The target is threonine dehydratase from Bacillaceae, possibly a single domain of it.

Target sequence: MEYLLKSKSSAIPCLIEADPGSNLYMIRSADTSGQGFNTKEELIQWVEENWNPEDFEDPEELKQAIRRISAD

Starting antibody Fv, numbered sequentially along each chain: VH: QVQLVESGGGLVKPGGSLRLSCVSSGFTVSNYNLSWVRQAPGGGLEWVANIQAGTGDKYYVDSVKGRFTSSRDNTKNSLFLQLNSLRAEDTGIYYCTRKGPKNDNWGQGTLVTVSS VL: DVVLTQSPLSLPVILGQPASISCRSSQSLVRTEDSTLLNWFQQRPGQSPRRLIYKVSNRASGVPERFSGSGSGTDFTLEISRVEAEDVGIYYCMQTNLRPYTFGQGTKVEIK

The predicted pose of the binder on its target:
Amino acid sequence: MEYLLKSKSSAIPCLIEADPGSNLYMIRSADTSGQGFNTKEELIQWVEENWNPEDFEDPEELKQAIRRISAD
Amino acid sequence: QVQLVESGGGLVKPGGSLRLSCVSSGFTVSNYNLSWVRQAPGGGLEWVANIQAGTGDKYYVDSVKGRFTSSRDNTKNSLFLQLNSLRAEDTGIYYCTRKGPKNDNWGQGTLVTVSS
Amino acid sequence: DVVLTQSPLSLPVILGQPASISCRSSQSLVRTEDSTLLNWFQQRPGQSPRRLIYKVSNRASGVPERFSGSGSGTDFTLEISRVEAEDVGIYYCMQTNLRPYTFGQGTKVEIK
Repeated sequence: MEYLLKSKSSAIPCLIEADPGSNLYMIRSADTSGQGFNTKEELIQWVEENWNPEDFEDPEELKQAIRRISAD
Repeated sequence: QVQLVESGGGLVKPGGSLRLSCVSSGFTVSNYNLSWVRQAPGGGLEWVANIQAGTGDKYYVDSVKGRFTSSRDNTKNSLFLQLNSLRAEDTGIYYCTRKGPKNDNWGQGTLVTVSS
Repeated sequence: DVVLTQSPLSLPVILGQPASISCRSSQSLVRTEDSTLLNWFQQRPGQSPRRLIYKVSNRASGVPERFSGSGSGTDFTLEISRVEAEDVGIYYCMQTNLRPYTFGQGTKVEIK
């Protein structure tokens, strides 16, 4: 699953990619830099620790993305 | 190994300035929120500032807004905090920190003393 | 700003006995129904702080099982089931739900 999340400070969206089938867990920041993770739990914790919903155009979108990845 | 090493602290008179550095290794600084946390004499901890992963947007606690400026140099893998118009209440140990997936990383701290 | 109030501020303990530290928040720390970013830190004498607990009740890597966290909303607790000599230091709660991120005042744990 792919989540494109627009921050308040950049026209380029942030990306979360979480695909359990291919064991692919990664983010891409608004400056297009990226980081991969070994597990769903590591991805979720990194996002919760490093991205703040207040910094996004739609904070509920980020919260819902985390929730859906958790349930998967 | 993730490391954070602070430097640039010292003794300064009220109204003076200092520039703190945090040299990091073992990770890419632009991928993490990096924060400055200070510890007053007697133990209290205060989050002071951060630079956001990616964009480098900066946030400050109200007591230092307009006086402190954080910056990041990705080519040197370093974080900086410019301290201007220092006051006695700014005295403390200044740590740079990074939040990881399982643990925090904190430097050893650098001491800032503001005294007349 | 979110104010975190710790109790007690000084906690003399007896080796092998349980110890408990309270952290109360001035406002609810529920960002979503499944996310409360309340942390506990330990600072041993002469050392930098280290995180013990994240998200209320999750132990950080390498943290002994004798440390546990609990709570919700505005009331949070750190427990040490059997205090050891190495547990001397200052303990802080910290929230990262709302900017500015804030710490409690600290609880100094000492062996009697």

All structures and binding changes here are computed predictions, and none has been checked by measurement.

## Mutant 1

Problem: Does VH Y32->L + VL L98->F strengthen or weaken the complex with the target?

Solution: It is predicted to weaken it, and no reliable pose emerges. In the parent, the best design so far, VH Y32 in CDR-H1 hydrogen-bonds to target Q35 and rests against target W46. Leucine lacks both hydroxyl and ring, a plausible cost, though VL L98, which grazes target E54, changes too. The parent stays.

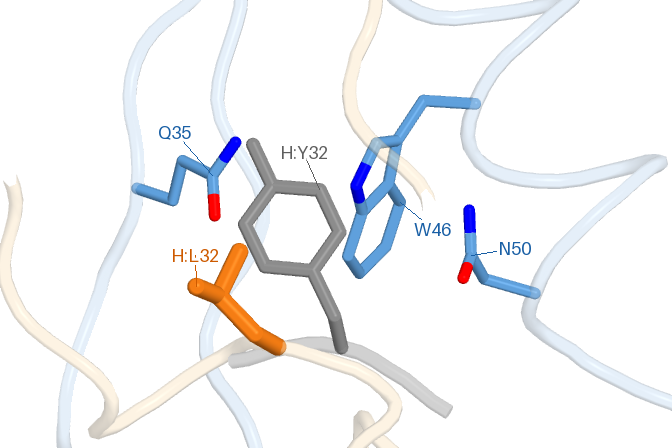
VH Y32->L near target Q35, W46 and N50, with the old side chain gray, the new one orange and target residues blue. In every panel, a dashed line is a polar contact in that particular model; the text follows the consensus of the predictions, so the two can differ.

## Mutant 2

Problem: Weaker or stronger: the binder with VH Q52->E + VH G100->S + VL R31->M?

Solution: Weaker, by prediction, with its placement uncertain. VH Q52 lies near target N50 and D55, so glutamate may meet charge repulsion. VH G100 sits near target Q45 and E49, and VL R31 leans on target P53, so either could also matter. The swaps are dropped.

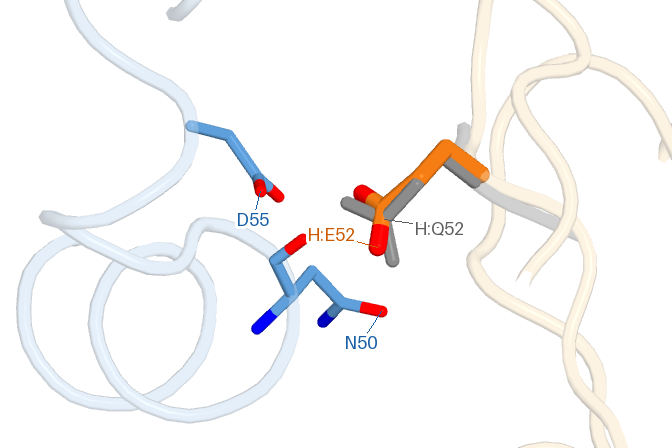
VH Q52->E laid onto the parent's pose, near target N50 and D55.

## Mutant 3

Problem: Say what VH Y32->F + VL D34->Y + VL Y101->W does to the interaction with the target.

Solution: It is expected to loosen the interaction, and the pose is unresolved. Both tyrosine swaps keep a ring but remove a hydroxyl, possibly costing hydrogen bonds from VH Y32 to target Q35 and VL Y101 to target N52. VL D34 also loses its charge near target R67. The parent stands.

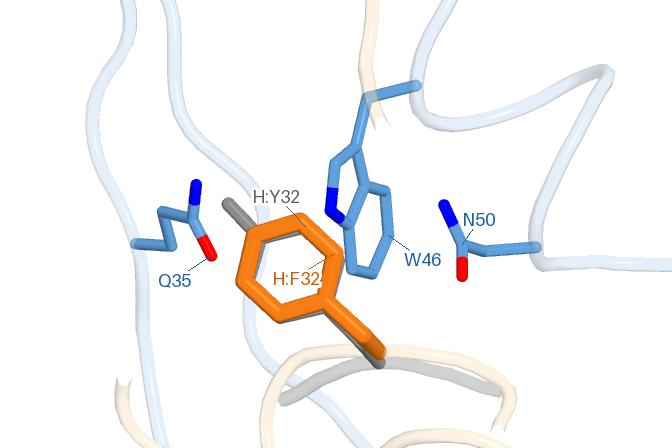
VH Y32->F beside target Q35, W46 and N50.

## Mutant 4

Problem: Does VH N31->D + VH N33->M + VH K99->R + VH K102->S strengthen or weaken the complex?

Solution: The prediction is a weaker complex, without a dependable pose. VH N33 hydrogen-bonds with target N50, and VH K102 forms a salt bridge with target E42; neither replacement offers the same chemistry. VH N31 and K99 meet target S33 and E49 respectively, so blame cannot be assigned. Nothing is kept.

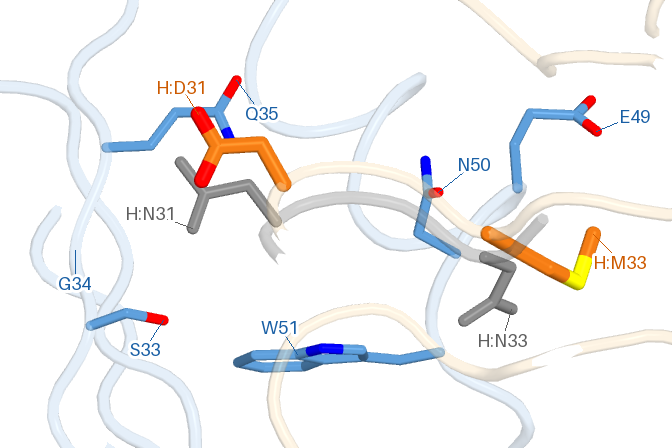
VH N31->D and VH N33->M near target S33, Q35, E49 and N50.

## Mutant 5

Problem: Weaker or stronger: the binder with VH K99->R + VL L37->M + VL N97->K?

Solution: Stronger, as modelled. In CDR-H3, VH K99 merely lies against target E49, whereas arginine adds a salt bridge and a hydrogen bond to its backbone. The broad guanidinium group plausibly suits this acidic helix, although the swap is not isolated. Both VL positions remain marginal contacts, and VH Y32 and Y59 lose their hydrogen bonds to the target. This mutant becomes the parent.

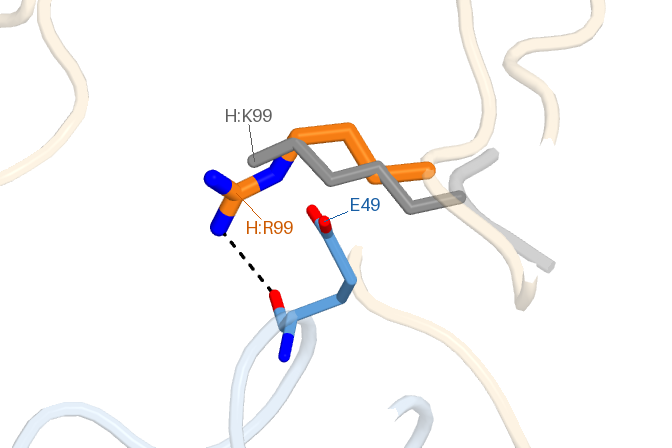
VH K99->R beside target E49.

## Mutant 6

Problem: Say what VH D57->N + VH P101->H does to the interaction.

Solution: It greatly loosens the predicted interaction, leaving no trustworthy pose. VH P101 fits against target Q45, and histidine may crowd that helix or relax CDR-H3. Neutralizing VH D57 could also alter its hydrogen bond to target S9. The parent remains.

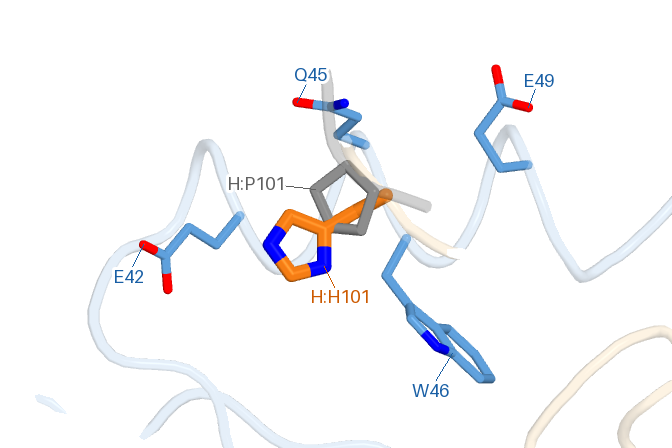
VH P101->H near target E42, Q45, W46 and E49.

## Mutant 7

Problem: Does VH N31->S + VH Y32->W + VH N33->Y + VL R31->K strengthen or weaken the complex?

Solution: It weakens it sharply in the prediction, and placement is unclear. These CDR-H1 residues hold target Q35, W46 and N50, partly through backbone hydrogen bonds that need a close approach. Larger rings may prevent that. VL R31, against target P53, is shortened too. All are discarded.

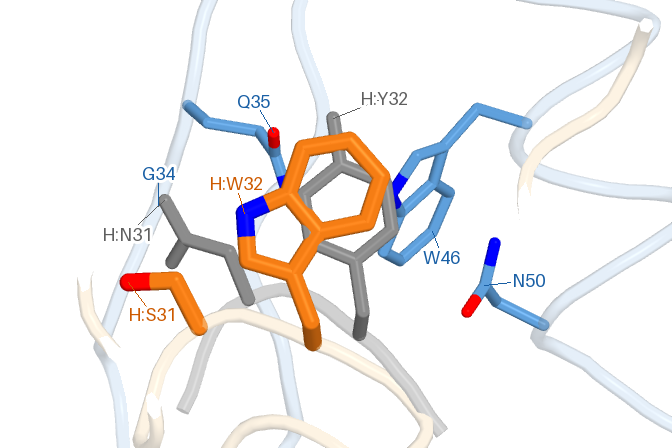
VH N31->S and VH Y32->W laid onto the parent's pose, near target Q35, W46 and N50.

## Mutant 8

Problem: Weaker or stronger: the binder with VH Y32->P + VH A53->F?

Solution: Much weaker, by computation, with no settled pose. Both original residues touch target W46. Proline removes an aromatic surface and constrains the backbone, while phenylalanine may overfill the space that alanine occupies. The parent is unchanged.

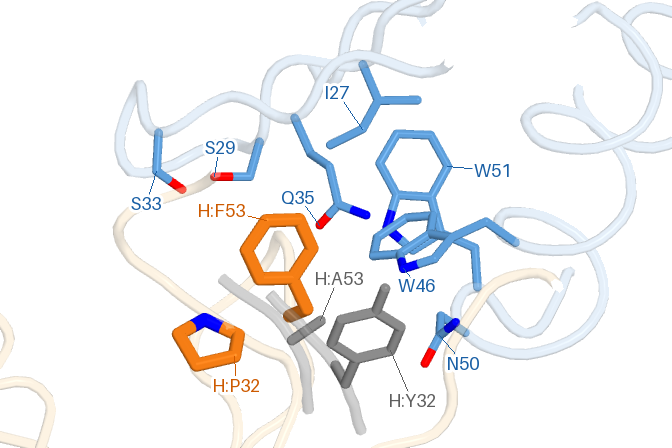
VH A53->F and VH Y32->P near target Q35, W46, N50 and W51.

## Mutant 9

Problem: Say what VH R99->H + VL E33->Q does to the interaction.

Solution: It loosens the modelled interaction. Histidine only brushes target E49 and N50, giving up arginine's salt bridge and hydrogen bond to E49, probably because it is shorter and mostly neutral. VL Q33 gains just a faint contact with target R67. Neither swap is kept.

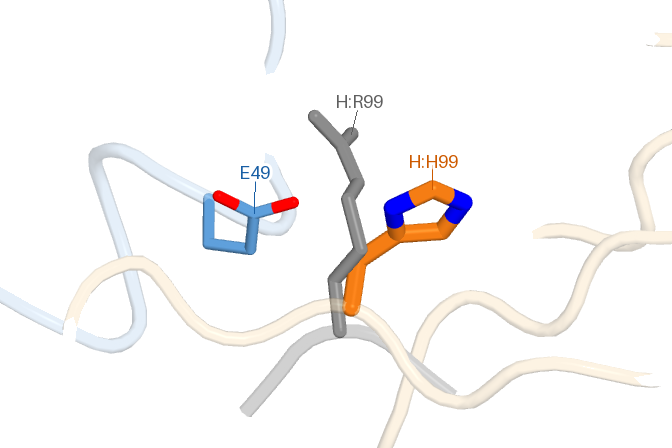
VH R99->H beside target E49.

## Mutant 10

Problem: Does VH G54->L + VL Y54->F strengthen or weaken the complex?

Solution: It does neither, according to the prediction. VH G54 in CDR-H2 hardly reaches the target, while leucine nestles against target S7, C14, W51 and F56. Hydrogen bonds around target Q35 rearrange, and VH A53 loses target W46, perhaps offsetting the gain. In the framework, VL F54 meets target Q45 as tyrosine does. The parent is retained.

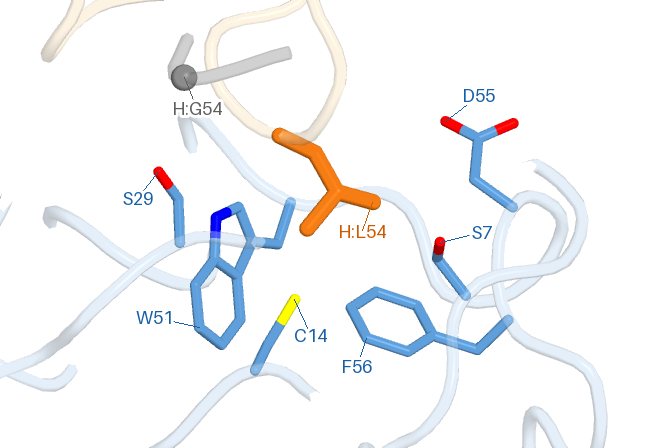
VH G54->L, with the parent laid onto the new pose, near target S7, C14, W51 and F56.

## Mutant 11

Problem: Weaker or stronger: the binder with VH N33->G + VH R99->E + VH P101->V + VL Y54->F?

Solution: Far weaker, as predicted, and no convincing pose is found. VH E99 would face target E49 with like charge, and glycine strips the side chain that engages target N50. VH P101's fit against target Q45 may suffer too. VL F54, tolerated in mutant 10, is a less likely cause. The mutant is set aside.

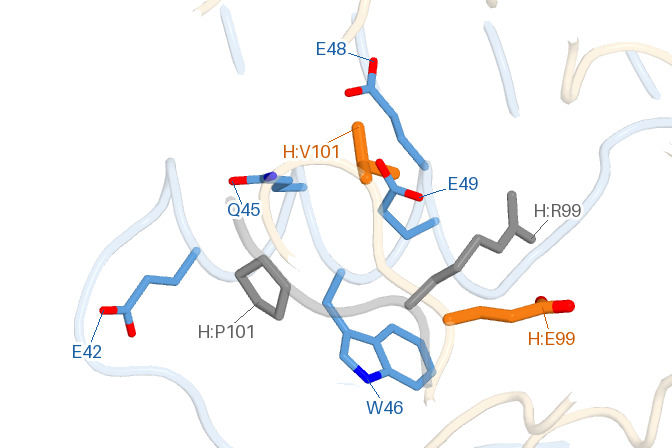
VH P101->V and VH R99->E laid onto the parent's pose, near target Q45, W46 and E49.

## Mutant 12

Problem: Say what VH G100->K + VL Y54->L does to the interaction.

Solution: Nothing notable; the predicted interaction holds. VH K100 finds no lasting partner despite the acidic helix nearby, and VL L54 loses tyrosine's contact with target Q45, which therefore seems dispensable. VH P101 takes over packing against target E49 from VH R99. The parent stays.

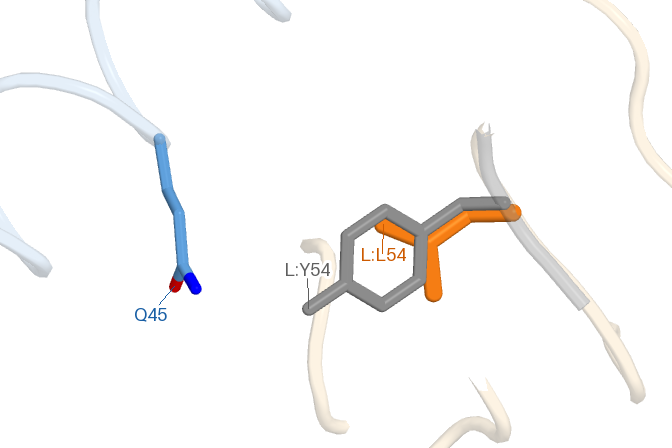
VL Y54->L beside target Q45.

## Mutant 13

Problem: Does VH N31->D + VL D34->G + VL M37->Y strengthen or weaken the complex?

Solution: It is computed to weaken it greatly, with the pose in doubt. VH N31 has backbone hydrogen bonds with target Q35 and W46, which aspartate could preserve. VL D34 has no stable contact and VL M37 only skims target E48, so contacts explain little; added flexibility or bulk may disturb CDR-L1. Nothing carries forward.

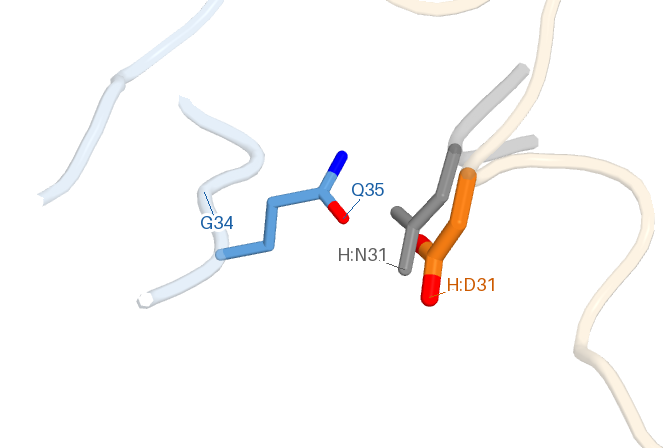
VH N31->D laid onto the parent's pose, near target G34 and Q35.

## Mutant 14

Problem: Weaker or stronger: the binder with VL R31->Y + VL K97->L?

Solution: Stronger, in the prediction. VL R31 touches target P53, whereas tyrosine spreads across target E48, P53 and K63 and hydrogen-bonds to the backbone of target W51. A ring with a polar tip seems suited to this patch between helices. VL L97 turns a slight contact with target N52 into a backbone hydrogen bond, so both swaps may contribute. This is the new parent.

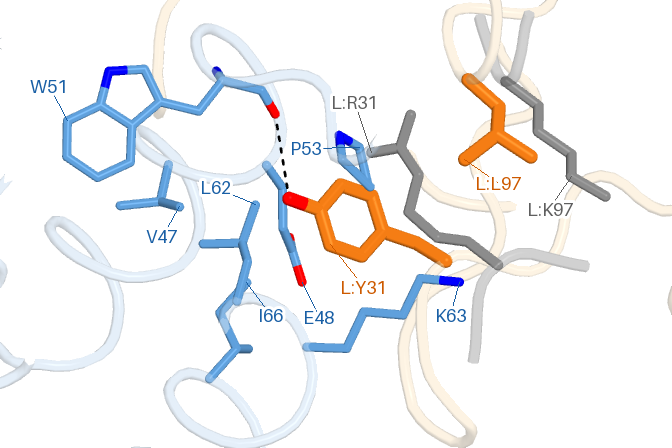
VL R31->Y and VL K97->L, with target E48, W51, P53 and K63.

## Mutant 15

Problem: Say what VH R99->H + VH G100->S + VL Y31->G does to the interaction.

Solution: It is predicted to loosen it severely, and placement is unreliable. Histidine threatens the salt bridge to target E49, as in mutant 9, while glycine removes the ring covering target P53. VH G100's contact is slight, so its role is unclear. The parent stands.

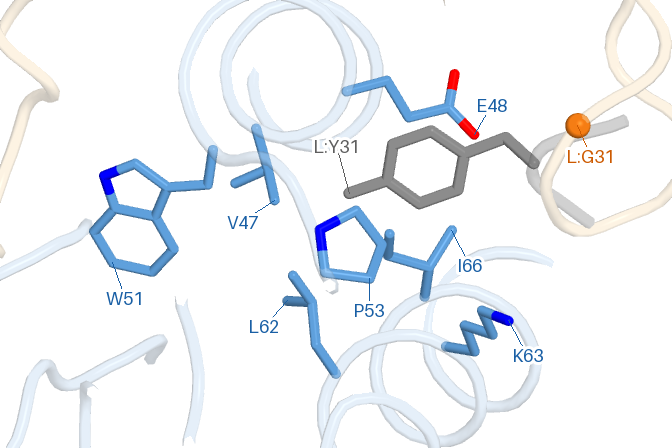
VL Y31->G near target E48, W51, P53 and K63.

## Mutant 16

Problem: Does VH N31->H + VL Y31->G + VL R99->F strengthen or weaken the complex?

Solution: The modelled complex is much weaker, with no clear pose. Besides losing the VL Y31 ring, it sacrifices VL R99 in CDR-L3, whose salt bridges to target E54 and D55 phenylalanine cannot replace. VH H31 may also crowd target Q35. The swaps are dropped.

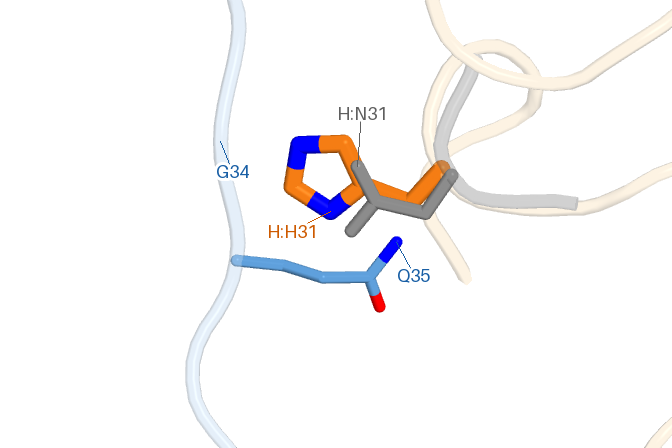
VH N31->H laid onto the parent's pose, near target G34 and Q35.

## Mutant 17

Problem: Weaker or stronger: the binder with VH N31->D + VH G100->A + VL L98->Q + VL Y101->V?

Solution: Stronger, by prediction, though the swapped residues' contacts do not show why. VH D31 keeps asparagine's backbone bonds, so it probably does not sink mutants 4 and 13 alone. VH A100 has no lasting contact, VL Q98 stays peripheral, and VL V101 loses tyrosine's hydrogen bond to target N52.

Elsewhere, VH T55, Y59 and K102 gain contacts with target D31, D55 and Q45 respectively, while VL R99 releases target N52 and E54. The binder may be settling differently. This mutant becomes the parent.

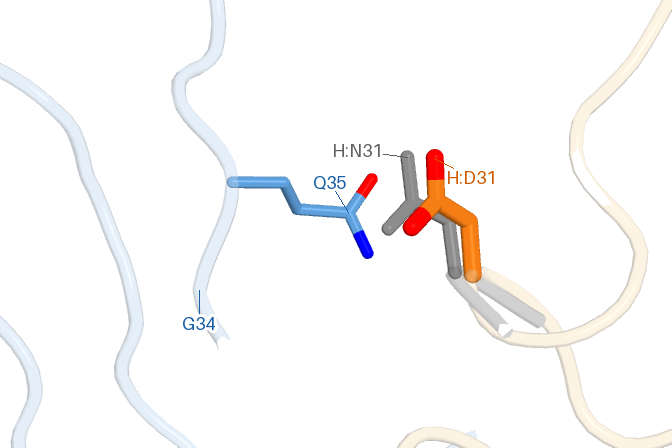
VH N31->D beside target G34 and Q35.

## Mutant 18

Problem: Say what VH N33->Y + VL Y31->N + VL T32->W does to the interaction.

Solution: It is expected to loosen it greatly, and the pose is indeterminate. VH Y33 may disrupt the hydrogen bonds with target N50. Asparagine offers less surface than VL Y31, which now also reaches target I66, and tryptophan may not fit where VL T32 meets target K63 and R67. The parent remains.

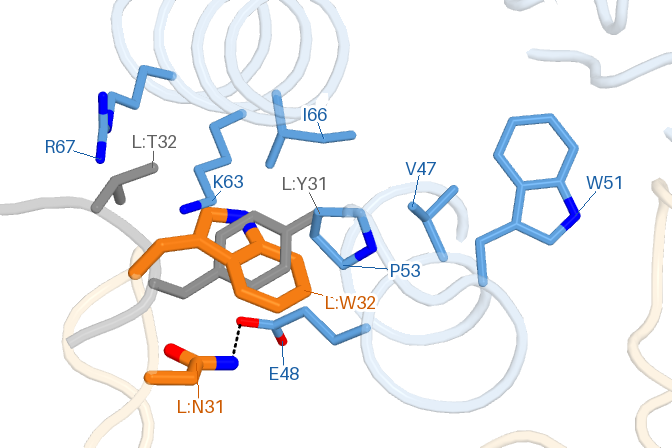
VL T32->W and VL Y31->N near target P53, K63, I66 and R67.

## What the target wants

The best design is mutant 17, which builds on mutants 5 and 14. It has a confidently modelled interface and is predicted to bind far better than the start.

Final sequence: VH: QVQLVESGGGLVKPGGSLRLSCVSSGFTVSDYNLSWVRQAPGGGLEWVANIQAGTGDKYYVDSVKGRFTSSRDNTKNSLFLQLNSLRAEDTGIYYCTRRAPKNDNWGQGTLVTVSS VL: DVVLTQSPLSLPVILGQPASISCRSSQSLVYTEDSTMLNWFQQRPGQSPRRLIYKVSNRASGVPERFSGSGSGTDFTLEISRVEAEDVGIYYCMQTLQRPVTFGQGTKVEIK

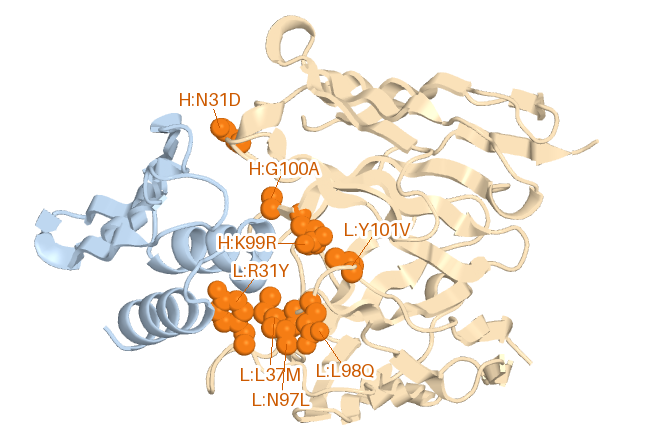
The final complex, with the target pale blue, the binder pale orange and side chains that differ from the start as orange spheres.

The predictions favor long, positive side chains facing the target's acidic residues: VH R99 and VL R51 at target E49, VL K55 at target E48, and VL R99 at target D55. They also favor tyrosine at VL 31, covering target E48, P53, K63 and I66.

In CDR-H1, they favor asparagine or aspartate at VH 31 beside target Q35, tyrosine at VH 32 against target W46, and asparagine at VH 33 for target N50. Compact VH A53 and P101 complete the fit around target W46. VL 54 and VH 100 appear more forgiving.

The predictions argue against histidine or glutamate at VH 99, small residues at VL 31, and replacing VH Y32 or N33 or enlarging their close-fitting neighbors. Extra hydrophobic contact at VH 54 brings no clear predicted gain. Since every mutant combines swaps, each of these preferences is an inference.